Q: The target is an RCK C-terminal domain-containing protein from Corallococcus, and the sequence may be only one domain of it. The binder is a nanobody of 115 residues. What are the two sequences?

A: Residues are numbered sequentially along each chain as shown, not by an antibody scheme.
Target: MTRMPRVFLYNPFESDCIEDLIDRWIKAEVARGWTKELVRVRHGPDKPLDDLKPGDTLYIIGHGDVTPNRMVDRAASDGGTPEVLQPHELAARLLADGLTDRAITIKIYSCLAARGVLDSFATNAAIQIKLKCGSNAGMSCKFNIYGYDEIVSILVLNPQTGEYGKFVGELKQDVTGESDDTIELTTVKASSSRRLLVKKGFGFM
Starting binder: EVQLVESGGGLVQAGESLRLSCAASGSGLRVYAMGWYRQPPGKQREGVAAIILDDVTKYAESVKGRFAISKANAKNTVYLQMNSLRPEDTAVYYCKVIGPNRSYWGQGTQVTVSS

Structure prediction before any mutation:
């Protein structure tokens, strides 16, 4: 009997800031009817990623930042000093957490992280993940790695469509400077902004 | 130390083609990704095309279908084939190479497309 694929929601940070996003994602999935098997995991000492099996999807969840080439645990509007992960640090945490070369899908789920050609956090993180977690000294891997080049939401009920999903957002700036910028959801699915960064197979000589 | 040698720029008319090349050399160099950026007159440098781990290619939307990136692995050389050139493609084109510990930039090569 073929095992049902699972979706891992992974917090790569020491802090609990991302846990709120994961809570809201799981709540939305329950409200939608639990159509996916979600597995909540986080960075920690007990190899939390060892349980990934072929066919599973791993979401690596974080916030984009105005400073390029990093992922942070909180949006700038949330205040406080963010916890920061550079590409090589994220890859090292994944390896330490038990990510090995398996036929899974990896999604670096951070806003704007795949924009650009070579100077994006997601591109550099994807390279490091293949090199550290792939086979044959990083010359091959069984996983695909994706990033996103727009603002993307977690799973939400979209008020414009009445449907649950992950959507592209648009920054709405207050040109007067009298209130904070806001993010408004569009009807465009987040998957439209998904970009392949590392392709499975033997592709590095 | 790593050296990048860019070539292939020049003056062409709209609709014509150019092929840029960038050869990366250095003792013990392993190239993880190579790509091209351009800086149009009076504008900020922007990404054009990249090849990641000798496999995945990325393109700026403005050049999709007209430009093609490729790599000669034995020579650590990346090529940018630029077809159907337009005056707005006029820029200094820079090669960028990502190695194990850092990235490297070329000196740039001028491409001028006249109408």
């Amino acid at each position: 009997m073929t095992r049902m694929p699972r979706v891992f929601l992974y917090n790569p940070f020491e802090s609990d800031c991302i846990e709120d996003l994961i809570d809201r994602w799981i709540k939305a999935e329950v409200a939608r009817g639990w159509t996916k098997e979600l597995v909540r995991v986080r960075h920690g000492p007990d190899k939390p990623l060892d349980d990934l099996k072929p066919g599973d999807t791993l979401y690596i969840i974080g916030h984009g930042d105005v400073t390029p080439n990093r992922m942070v645990d909180r949006a700038a509007s949330d205040g406080g000093t963010p916890e920061v992960l550079q590409p090589h640090e994220l890859a090292a945490r994944l390896l330490a957490d038990g990510l090995t070369d398996r036929a899974i899908t990896i999604k670096i789920y951070s806003c704007l992280a795949a924009r650009g050609v070579l100077d994006s956090f997601a591109t550099n993180a994807a390279i490091q993940i293949k090199l550290k977690c792939g086979s044959n000294a990083g010359m091959s891997c069984k996983f695909n790695i994706y990033g996103y080049d727009e603002i993307v939401s977690i799973l939400v009920l979209n008020p414009q469509t009445g449907e649950y999903g992950k959507f592209v957002g648009e920054l709405k700036q207050d040109v007067t400077g009298e209130s904070d910028d806001t993010i408004e959801l569009t009807t465009v699915k987040a998957s439209s902004s998904r970009r392949l960064l590392v392709k499975k197979g033997f592709g590095f000589m | 130390e790593v050296q990048l040698v860019e070539s292939g720029g020049g003056l062409v008319q709209a609709g014509e083609s150019l092929r840029l090349s960038c050869a990366a050399s250095g003792s013990g160099l392993r190239v993880y990704a190579m790509g091209w950026y351009r800086q149009p007159p009076g504008k900020q440098r922007e990404g054009v095309a990249a090849i990641i781990l000798d496999d995945v290619t990325k393109y700026a939307e403005s050049v999709k279908g007209r430009f093609a990136i490729s790599k000669a692995n034995a020579k650590n050389t990346v090529y940018l084939q630029m077809n159907s050139l337009r005056p707005e493609d006029t820029a200094v084109y820079y090669c960028k190479v990502i190695g194990p510990n850092r990235s490297y930039w070329g000196q740039g090569t001028q491409v001028t497309v006249s109408s």

Q: How does the starting design sit?

A: The structures and effects discussed here are all computed by a prediction model, not measured, and real binding may differ. In the model, the nanobody lies against a target helix (Thr123 to Leu131), a strand (Arg195 to Val198) and nearby loops. From CDR1, binder Tyr32 meets the target's Ile127, Leu131 and Phe204. Framework Tyr37 hydrogen-bonds to Asp119 and to the backbone of Leu118 and Asp119. CDR2 supplies much of the rest: Ile52 and Leu53 lie on the helix, Val56 along the strand, and Asp55 beside Lys199. In CDR3, Lys96 and Ile98 touch Leu118.

Q: Take Ala50Met first. Ala50, in CDR2, is a small residue against the target's Val117 and Leu118. What consequence does the replacement have for binding?

A: Binding is predicted to become weaker, so the starting design remains the working design. The model finds no placement it trusts for Met50, so there are no contacts to read. Perhaps the longer side chain is too big for a spot that alanine fills.

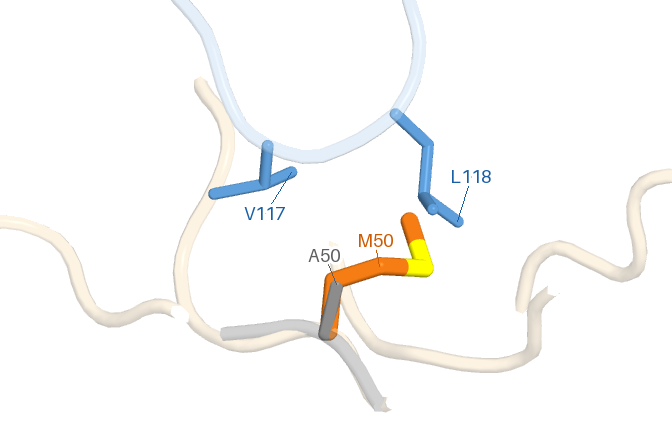
Ala50Met laid onto the earlier design's pose, with the old side chain gray, the new one orange, and the target's Val117 and Leu118 blue. These views use one predicted model apiece and draw its polar contacts as dashes; some don't hold up in repeat predictions, and the text doesn't count them.

Q: Next is the double mutant Arg30Leu/Leu53Asp. Arg30, in CDR1, only grazes the target's Ala137, Met139 and Phe204, while Leu53, in CDR2, packs against Ile127, Lys130 and Phe204. Any binding benefit?

A: None; the pair is a predicted liability and is dropped. Neither new side chain has a reliable modelled position. Swapping greasy Leu53 for a charged aspartate plausibly hurts beside Ile127 and Phe204, but the two replacements are not tested apart.

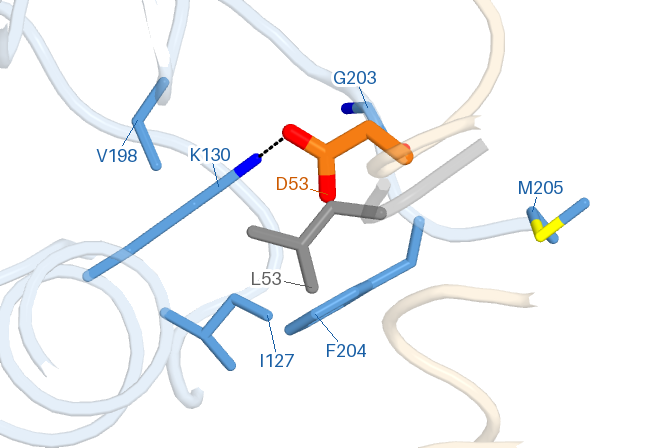
Leu53Asp, with the target's Ile127, Lys130, Val198, Gly203, Phe204 and Met205.

Q: Asp54Gly removes a charged CDR2 side chain that skims the target's Gly203, Phe204 and Met205. Does it confer improved recognition of the target?

A: Yes, recognition is predicted to improve, and Gly54 joins the working design. Gly54 itself still only brushes Phe204 and Met205, but the binder's Val31, Met34 and Ile51 now all pack on Met205. Losing a charge next to this greasy patch may be what lets them close in.

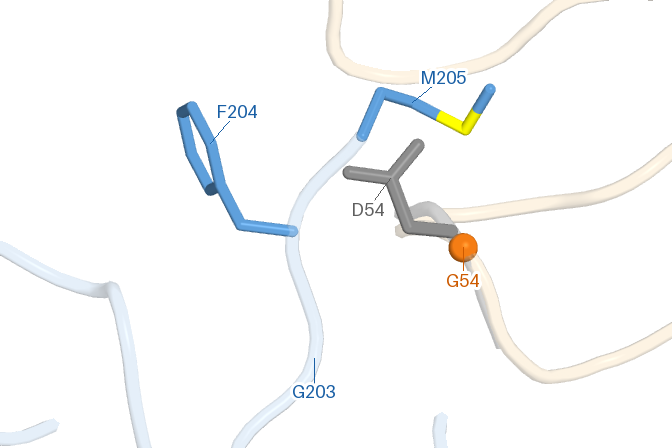
Asp54Gly, with the target's Gly203, Phe204 and Met205.

Q: On that design, consider Leu53Phe/Lys58Leu, both in CDR2. Leu53 now packs on the target's Lys130 and pairs backbone to backbone with Phe204. Lys58 hydrogen-bonds to Thr123 and to the backbone of Ala114 and Gly116, and packs on Leu197. Does binding rise?

A: Yes, by a large predicted margin, and both replacements are kept. Phe53 reaches Ile127, Lys130, Leu131, Val198 and Gly203 while keeping the backbone pairing. Leu58 gives up the hydrogen bonds and packs on Val117 and Leu197. The likely gain is broader nonpolar contact, though the pair doesn't show how much each contributes.

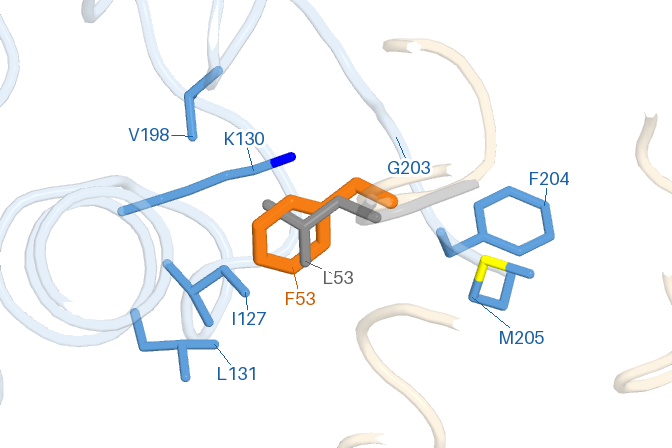
Leu53Phe, with the target's Ile127, Lys130, Leu131, Val198, Gly203, Phe204 and Met205.

Q: Now Tyr32Trp/Asp55Arg. Tyr32 packs on the target's Ile127 and Leu131, and Asp55 lies against Lys199. Up, down, or flat: how does this mutant affect binding?

A: Down, and steeply, in the prediction; the working design keeps Tyr32 and Asp55. Neither new side chain is placed with confidence. Tryptophan's bulk and arginine's positive charge near Lys199 are both possible causes, and this mutant can't separate them.

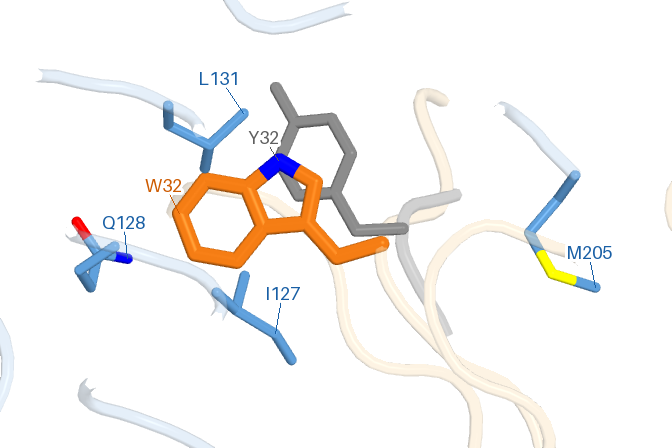
Tyr32Trp laid onto the earlier design's pose, with the target's Ile127, Gln128, Leu131 and Met205.

Q: Phe53Glu puts a negative charge where Phe53 packs on the target's Ile127, Lys130, Leu131, Val198 and Gly203. Does it reduce the binder's affinity for the target?

A: Yes, predicted affinity drops sharply, and Phe53 stays. The model has no trusted position for Glu53. Lys130 is nearby with the opposite charge, but that apparently doesn't repay placing a charge among so many nonpolar neighbors.

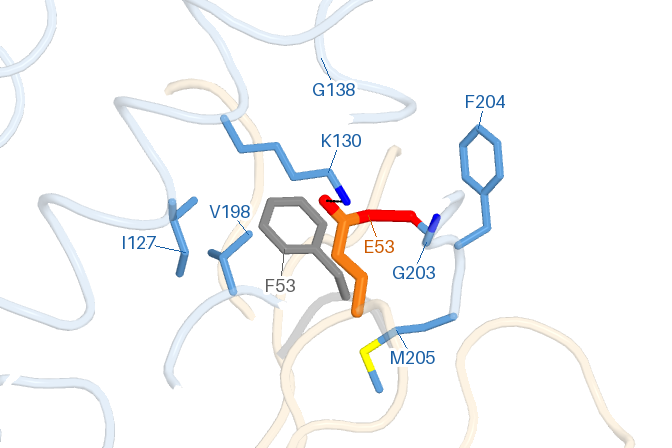
Phe53Glu, with the target's Ile127, Lys130, Gly138, Val198, Gly203, Phe204 and Met205.

Q: Phe53Ser/Asp55Glu changes the same aromatic residue together with Asp55, which sits on the target's Lys199. What is the consequence for binding?

A: Binding is expected to become much weaker, so neither replacement is adopted. Ser53 keeps the backbone pairing with Phe204, touches Gly203 and hydrogen-bonds to Lys130, but loses Ile127, Leu131 and Val198. Glu55 only skims Lys199 and Phe202. A new salt bridge from the binder's Lys96 to Asp119 doesn't compensate. The lost nonpolar contact at 53 is a likely factor, but the share due to Glu55 is unknown.

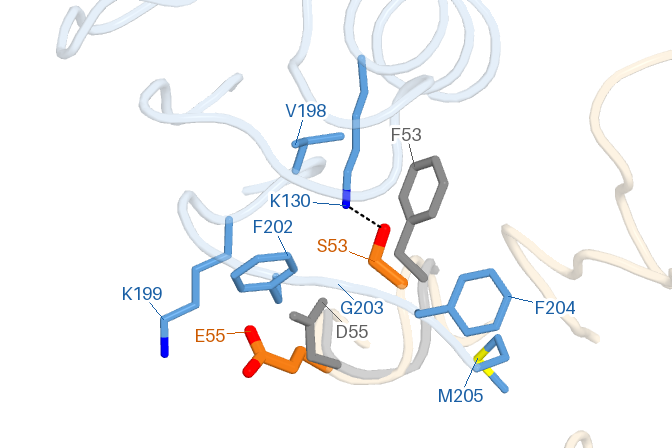
Phe53Ser and Asp55Glu, with the target's Lys130, Val198, Lys199, Phe202, Gly203, Phe204 and Met205.

Q: Asp55Gly, made alone, strips away the side chain that packs on the target's Lys199. Any binding benefit?

A: No, it is a predicted liability, and a large one, so Asp55 remains. Gly55 has no reliable modelled position. Since this is a single replacement, the loss belongs to position 55: glycine offers neither side-chain contact nor a charge to complement Lys199.

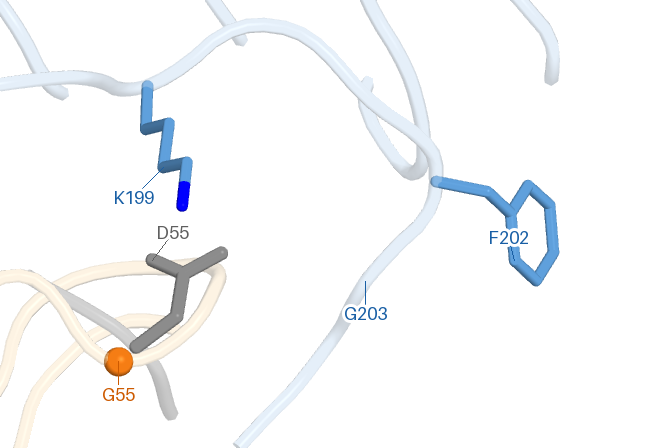
Asp55Gly, with the target's Lys199, Phe202 and Gly203.

Q: Gly35Ala/Leu58Lys pairs a small CDR1 change with a return to lysine at 58. Gly35 barely reaches the target's Leu118; Leu58 packs on Val117 and Leu197. Is recognition improved?

A: No, recognition is predicted to worsen, and the working design is unchanged. Ala35 now packs on Leu118, and Lys58 regains its hydrogen bonds to Thr123 and to the backbone of Ala114 and Gly116, still touching Leu197. However, it loses Val117, and the binder's Tyr37 loses a hydrogen bond to the backbone of Asp119. Those polar contacts evidently don't carry the mutant, but which replacement does the harm is unresolved.

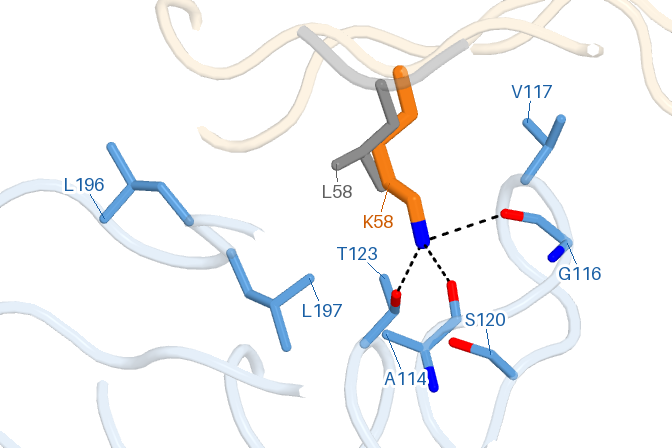
Leu58Lys, with the target's Ala114, Gly116, Val117, Ser120, Thr123, Leu196 and Leu197.

Q: Ile52Leu exchanges one greasy CDR2 side chain for another of the same size. Ile52 packs on the target's Ile127 and Leu197. Does binding rise?

A: No, it is predicted to stay flat, and Ile52 is retained. Leu52 keeps Leu197 and trades Ile127 for Thr123. With size and greasiness matched, a near-even result is reasonable.

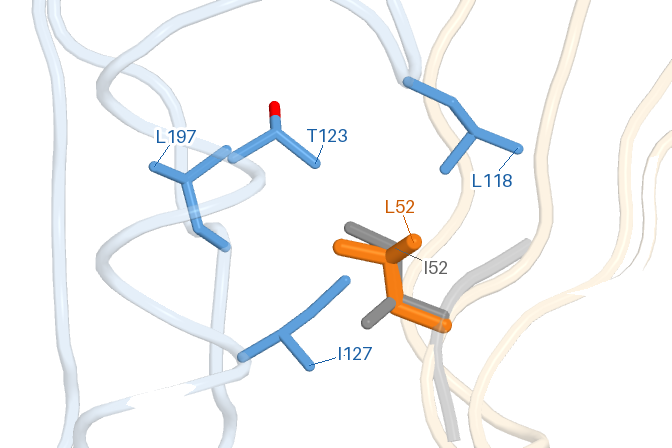
Ile52Leu, with the target's Leu118, Thr123, Ile127 and Leu197.

Q: Ile51Ala/Phe53Gln trims Ile51, which packs on the target's Met205, and replaces Phe53, with its broad contact from Ile127 to Gly203. Up, down, or flat?

A: Down, by a large predicted margin, so the pair is set aside. Ala51 only grazes Met205. Gln53 touches Lys130, Phe202 and Gly203, but loses Ile127, Leu131, Val198 and the backbone pairing with Phe204. Less nonpolar contact at both positions fits the drop, without dividing the blame.

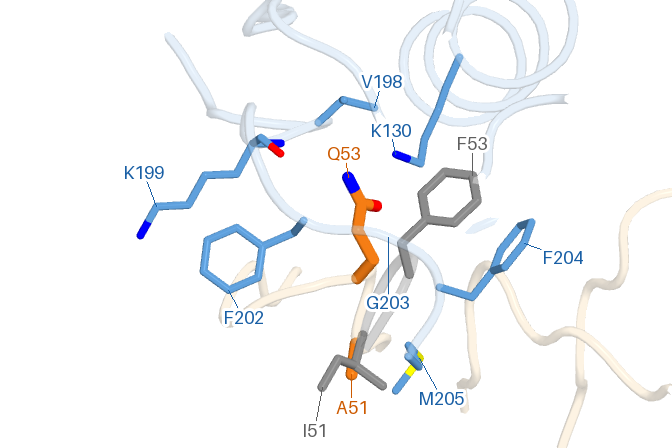
Phe53Gln and Ile51Ala, with the target's Lys130, Val198, Lys199, Phe202, Gly203, Phe204 and Met205.

Q: Ile51Pro/Gly54Arg alters Ile51 again, along with Gly54, which lightly touches the target's Phe204 and Met205. Does the pair reduce affinity?

A: Yes, affinity is predicted to fall sharply, and Ile51 and Gly54 stay. Neither new residue is confidently placed. Proline's rigid ring may disturb the loop, and arginine adds bulk and charge where glycine had none; either could be responsible.

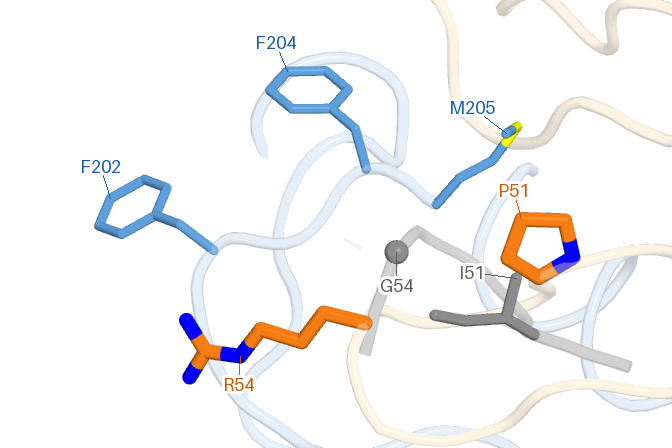
Gly54Arg and Ile51Pro, with the target's Phe202, Phe204 and Met205.

Q: Tyr32Val/Asp55Arg brings arginine back at 55, this time with a small valine at 32. Tyr32 packs on the target's Ile127 and Leu131, Asp55 on Lys199. What happens to binding?

A: Binding is predicted to become stronger, and both replacements enter the working design. Val32 only skims Ile127, Leu131 and Met205. Arg55 sits close to the like-charged Lys199, yet packs on it and Gly203 and hydrogen-bonds to the backbone of Lys200 and Phe202. Those bonds may outweigh the repulsion. Arginine with Trp32 fared badly, so its partner at 32 matters.

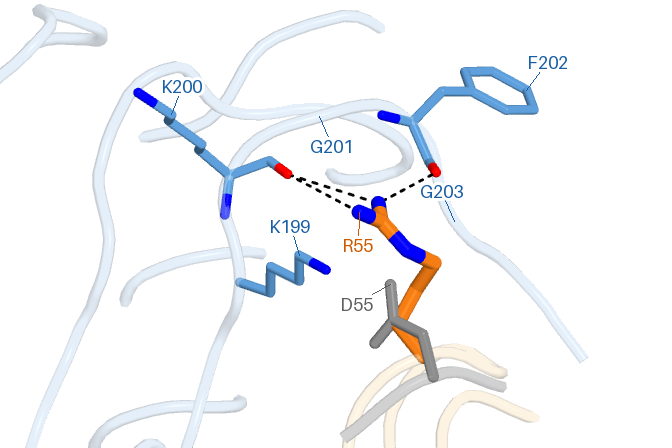
Asp55Arg, with the target's Lys199, Lys200, Gly201, Phe202 and Gly203.

Q: Ile51Val shortens the side chain packed on the target's Met205. Any binding benefit?

A: No benefit and no harm, by prediction, so Ile51 stays. Val51 still packs on Met205, and it is nearly as greasy.

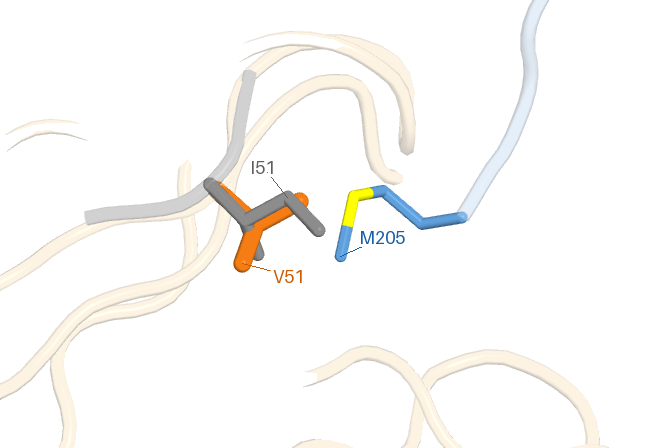
Ile51Val, with the target's Met205.

Q: Ile51Thr tries a side chain shaped much like valine but carrying a hydroxyl, at the same contact with Met205. Does recognition improve?

A: No, recognition is predicted to worsen, and Ile51 holds its place. Thr51 still packs on Met205, so the contact list alone doesn't explain the loss. Since valine is tolerated, the added polarity is the likelier culprit.

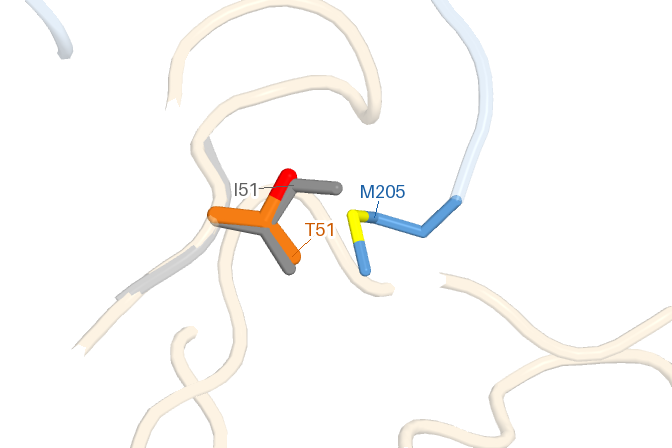
Ile51Thr, with the target's Met205.

Q: Val56Ile enlarges a CDR2 side chain that runs along the target's Leu196, Leu197, Val198 and Lys199. Does binding rise?

A: No, it is predicted to fall, so Val56 is kept. Ile56 touches the same four residues, and nothing in the contacts accounts for the loss. A tight fit around valine is possible, but unproven.

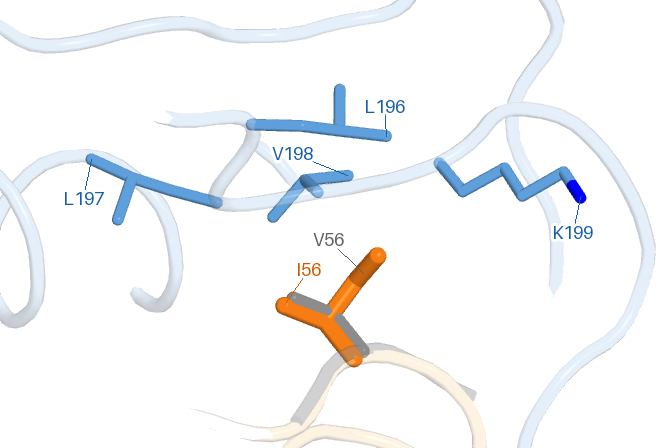
Val56Ile, with the target's Leu196, Leu197, Val198 and Lys199.

Q: Ile98Leu is a subtle change in CDR3, where Ile98 packs on the target's Leu118. Up, down, or flat?

A: Up, in the prediction, and Leu98 is carried forward. Leu98 itself only brushes Asn124 and Ile127. The visible gains are elsewhere: the binder's Val32 now packs on Ile127 and Leu131, and Ala33 on Leu118. The reshaped side chain may let its neighbors settle closer.

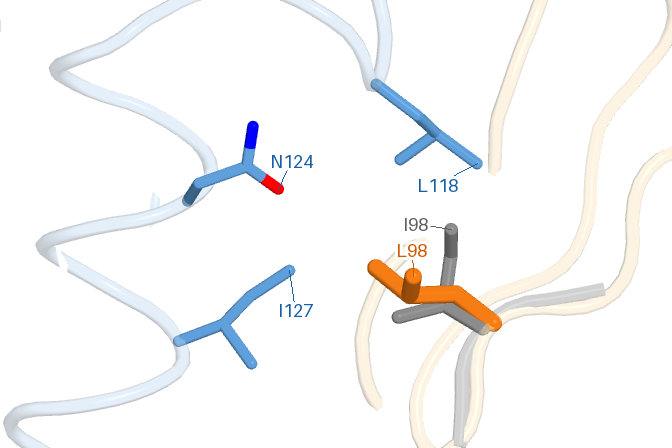
Ile98Leu, with the target's Leu118, Asn124 and Ile127.

Q: Pro100Phe puts an aromatic ring in CDR3, where the backbone of Pro100 hydrogen-bonds to the target's Gln128. Does it reduce affinity?

A: Yes, affinity is predicted to decrease, and Pro100 stays. Phe100 packs on Leu131, but the hydrogen bond to Gln128 is gone and Val32 no longer packs on Ile127. One new greasy contact seemingly doesn't cover those losses.

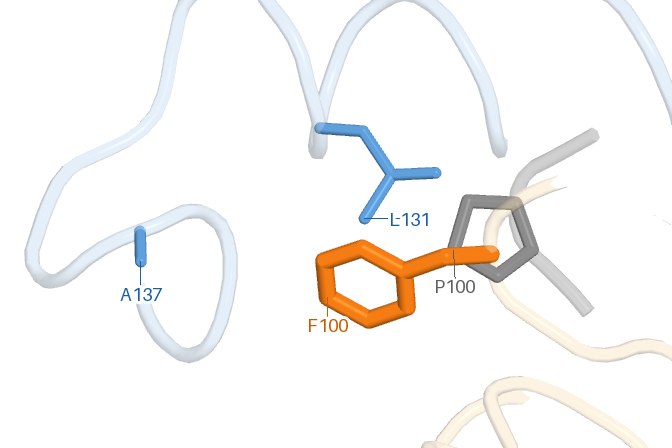
Pro100Phe, with the target's Leu131 and Ala137.

Q: Which design is best overall?

A: The working design that gained Ile98Leu. It differs from the start by Tyr32Val, Leu53Phe, Asp54Gly, Asp55Arg, Lys58Leu and Ile98Leu, and is predicted to bind far better than the start, with a confidently modelled interface.
Final binder: EVQLVESGGGLVQAGESLRLSCAASGSGLRVVAMGWYRQPPGKQREGVAAIIFGRVTLYAESVKGRFAISKANAKNTVYLQMNSLRPEDTAVYYCKVLGPNRSYWGQGTQVTVSS

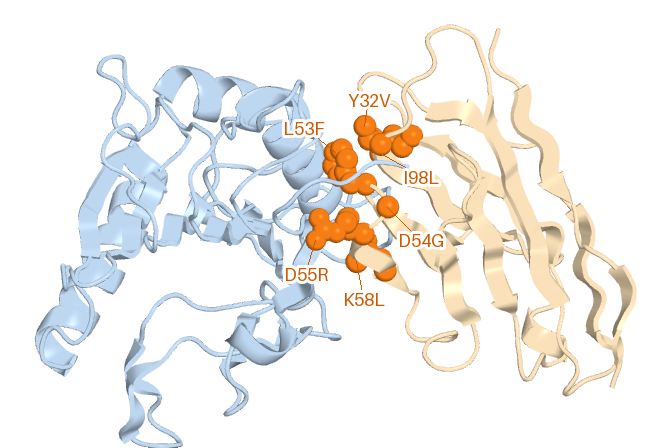
The whole final complex, with the target pale blue, the binder pale orange, and the side chains that differ from the start shown as orange spheres.

Q: What does this target want from a binder?

A: The predictions favor a greasy CDR2 surface with a few well-placed polar contacts. Position 53 wants a large aromatic, phenylalanine, to cover Ile127, Lys130 and Leu131; glutamate alone is clearly bad there, and aspartate, serine and glutamine all appear in losing pairs. Position 51 wants isoleucine or valine against Met205, not threonine. Position 52 accepts isoleucine or leucine.

Small residues suit other spots: alanine at 50 rather than methionine, glycine at 54 rather than aspartate, and valine at 56 rather than isoleucine. Leucine at 58 looks favorable against Val117 and Leu197, but it is only ever tested in pairs.

Position 55 needs a side chain that engages the loop around Lys199. Aspartate beats glycine there, and arginine works alongside Val32 but not Trp32. In CDR3, leucine at 98 and proline at 100 are preferred to isoleucine and phenylalanine. Framework Tyr37, never varied, keeps its hydrogen bonds to Leu118 and Asp119 in the final model and seems worth preserving.

Above all, avoid putting charge into the greasy patch around Ile127 and Phe204, and don't assume that a new hydrogen bond or salt bridge will repay lost nonpolar contact.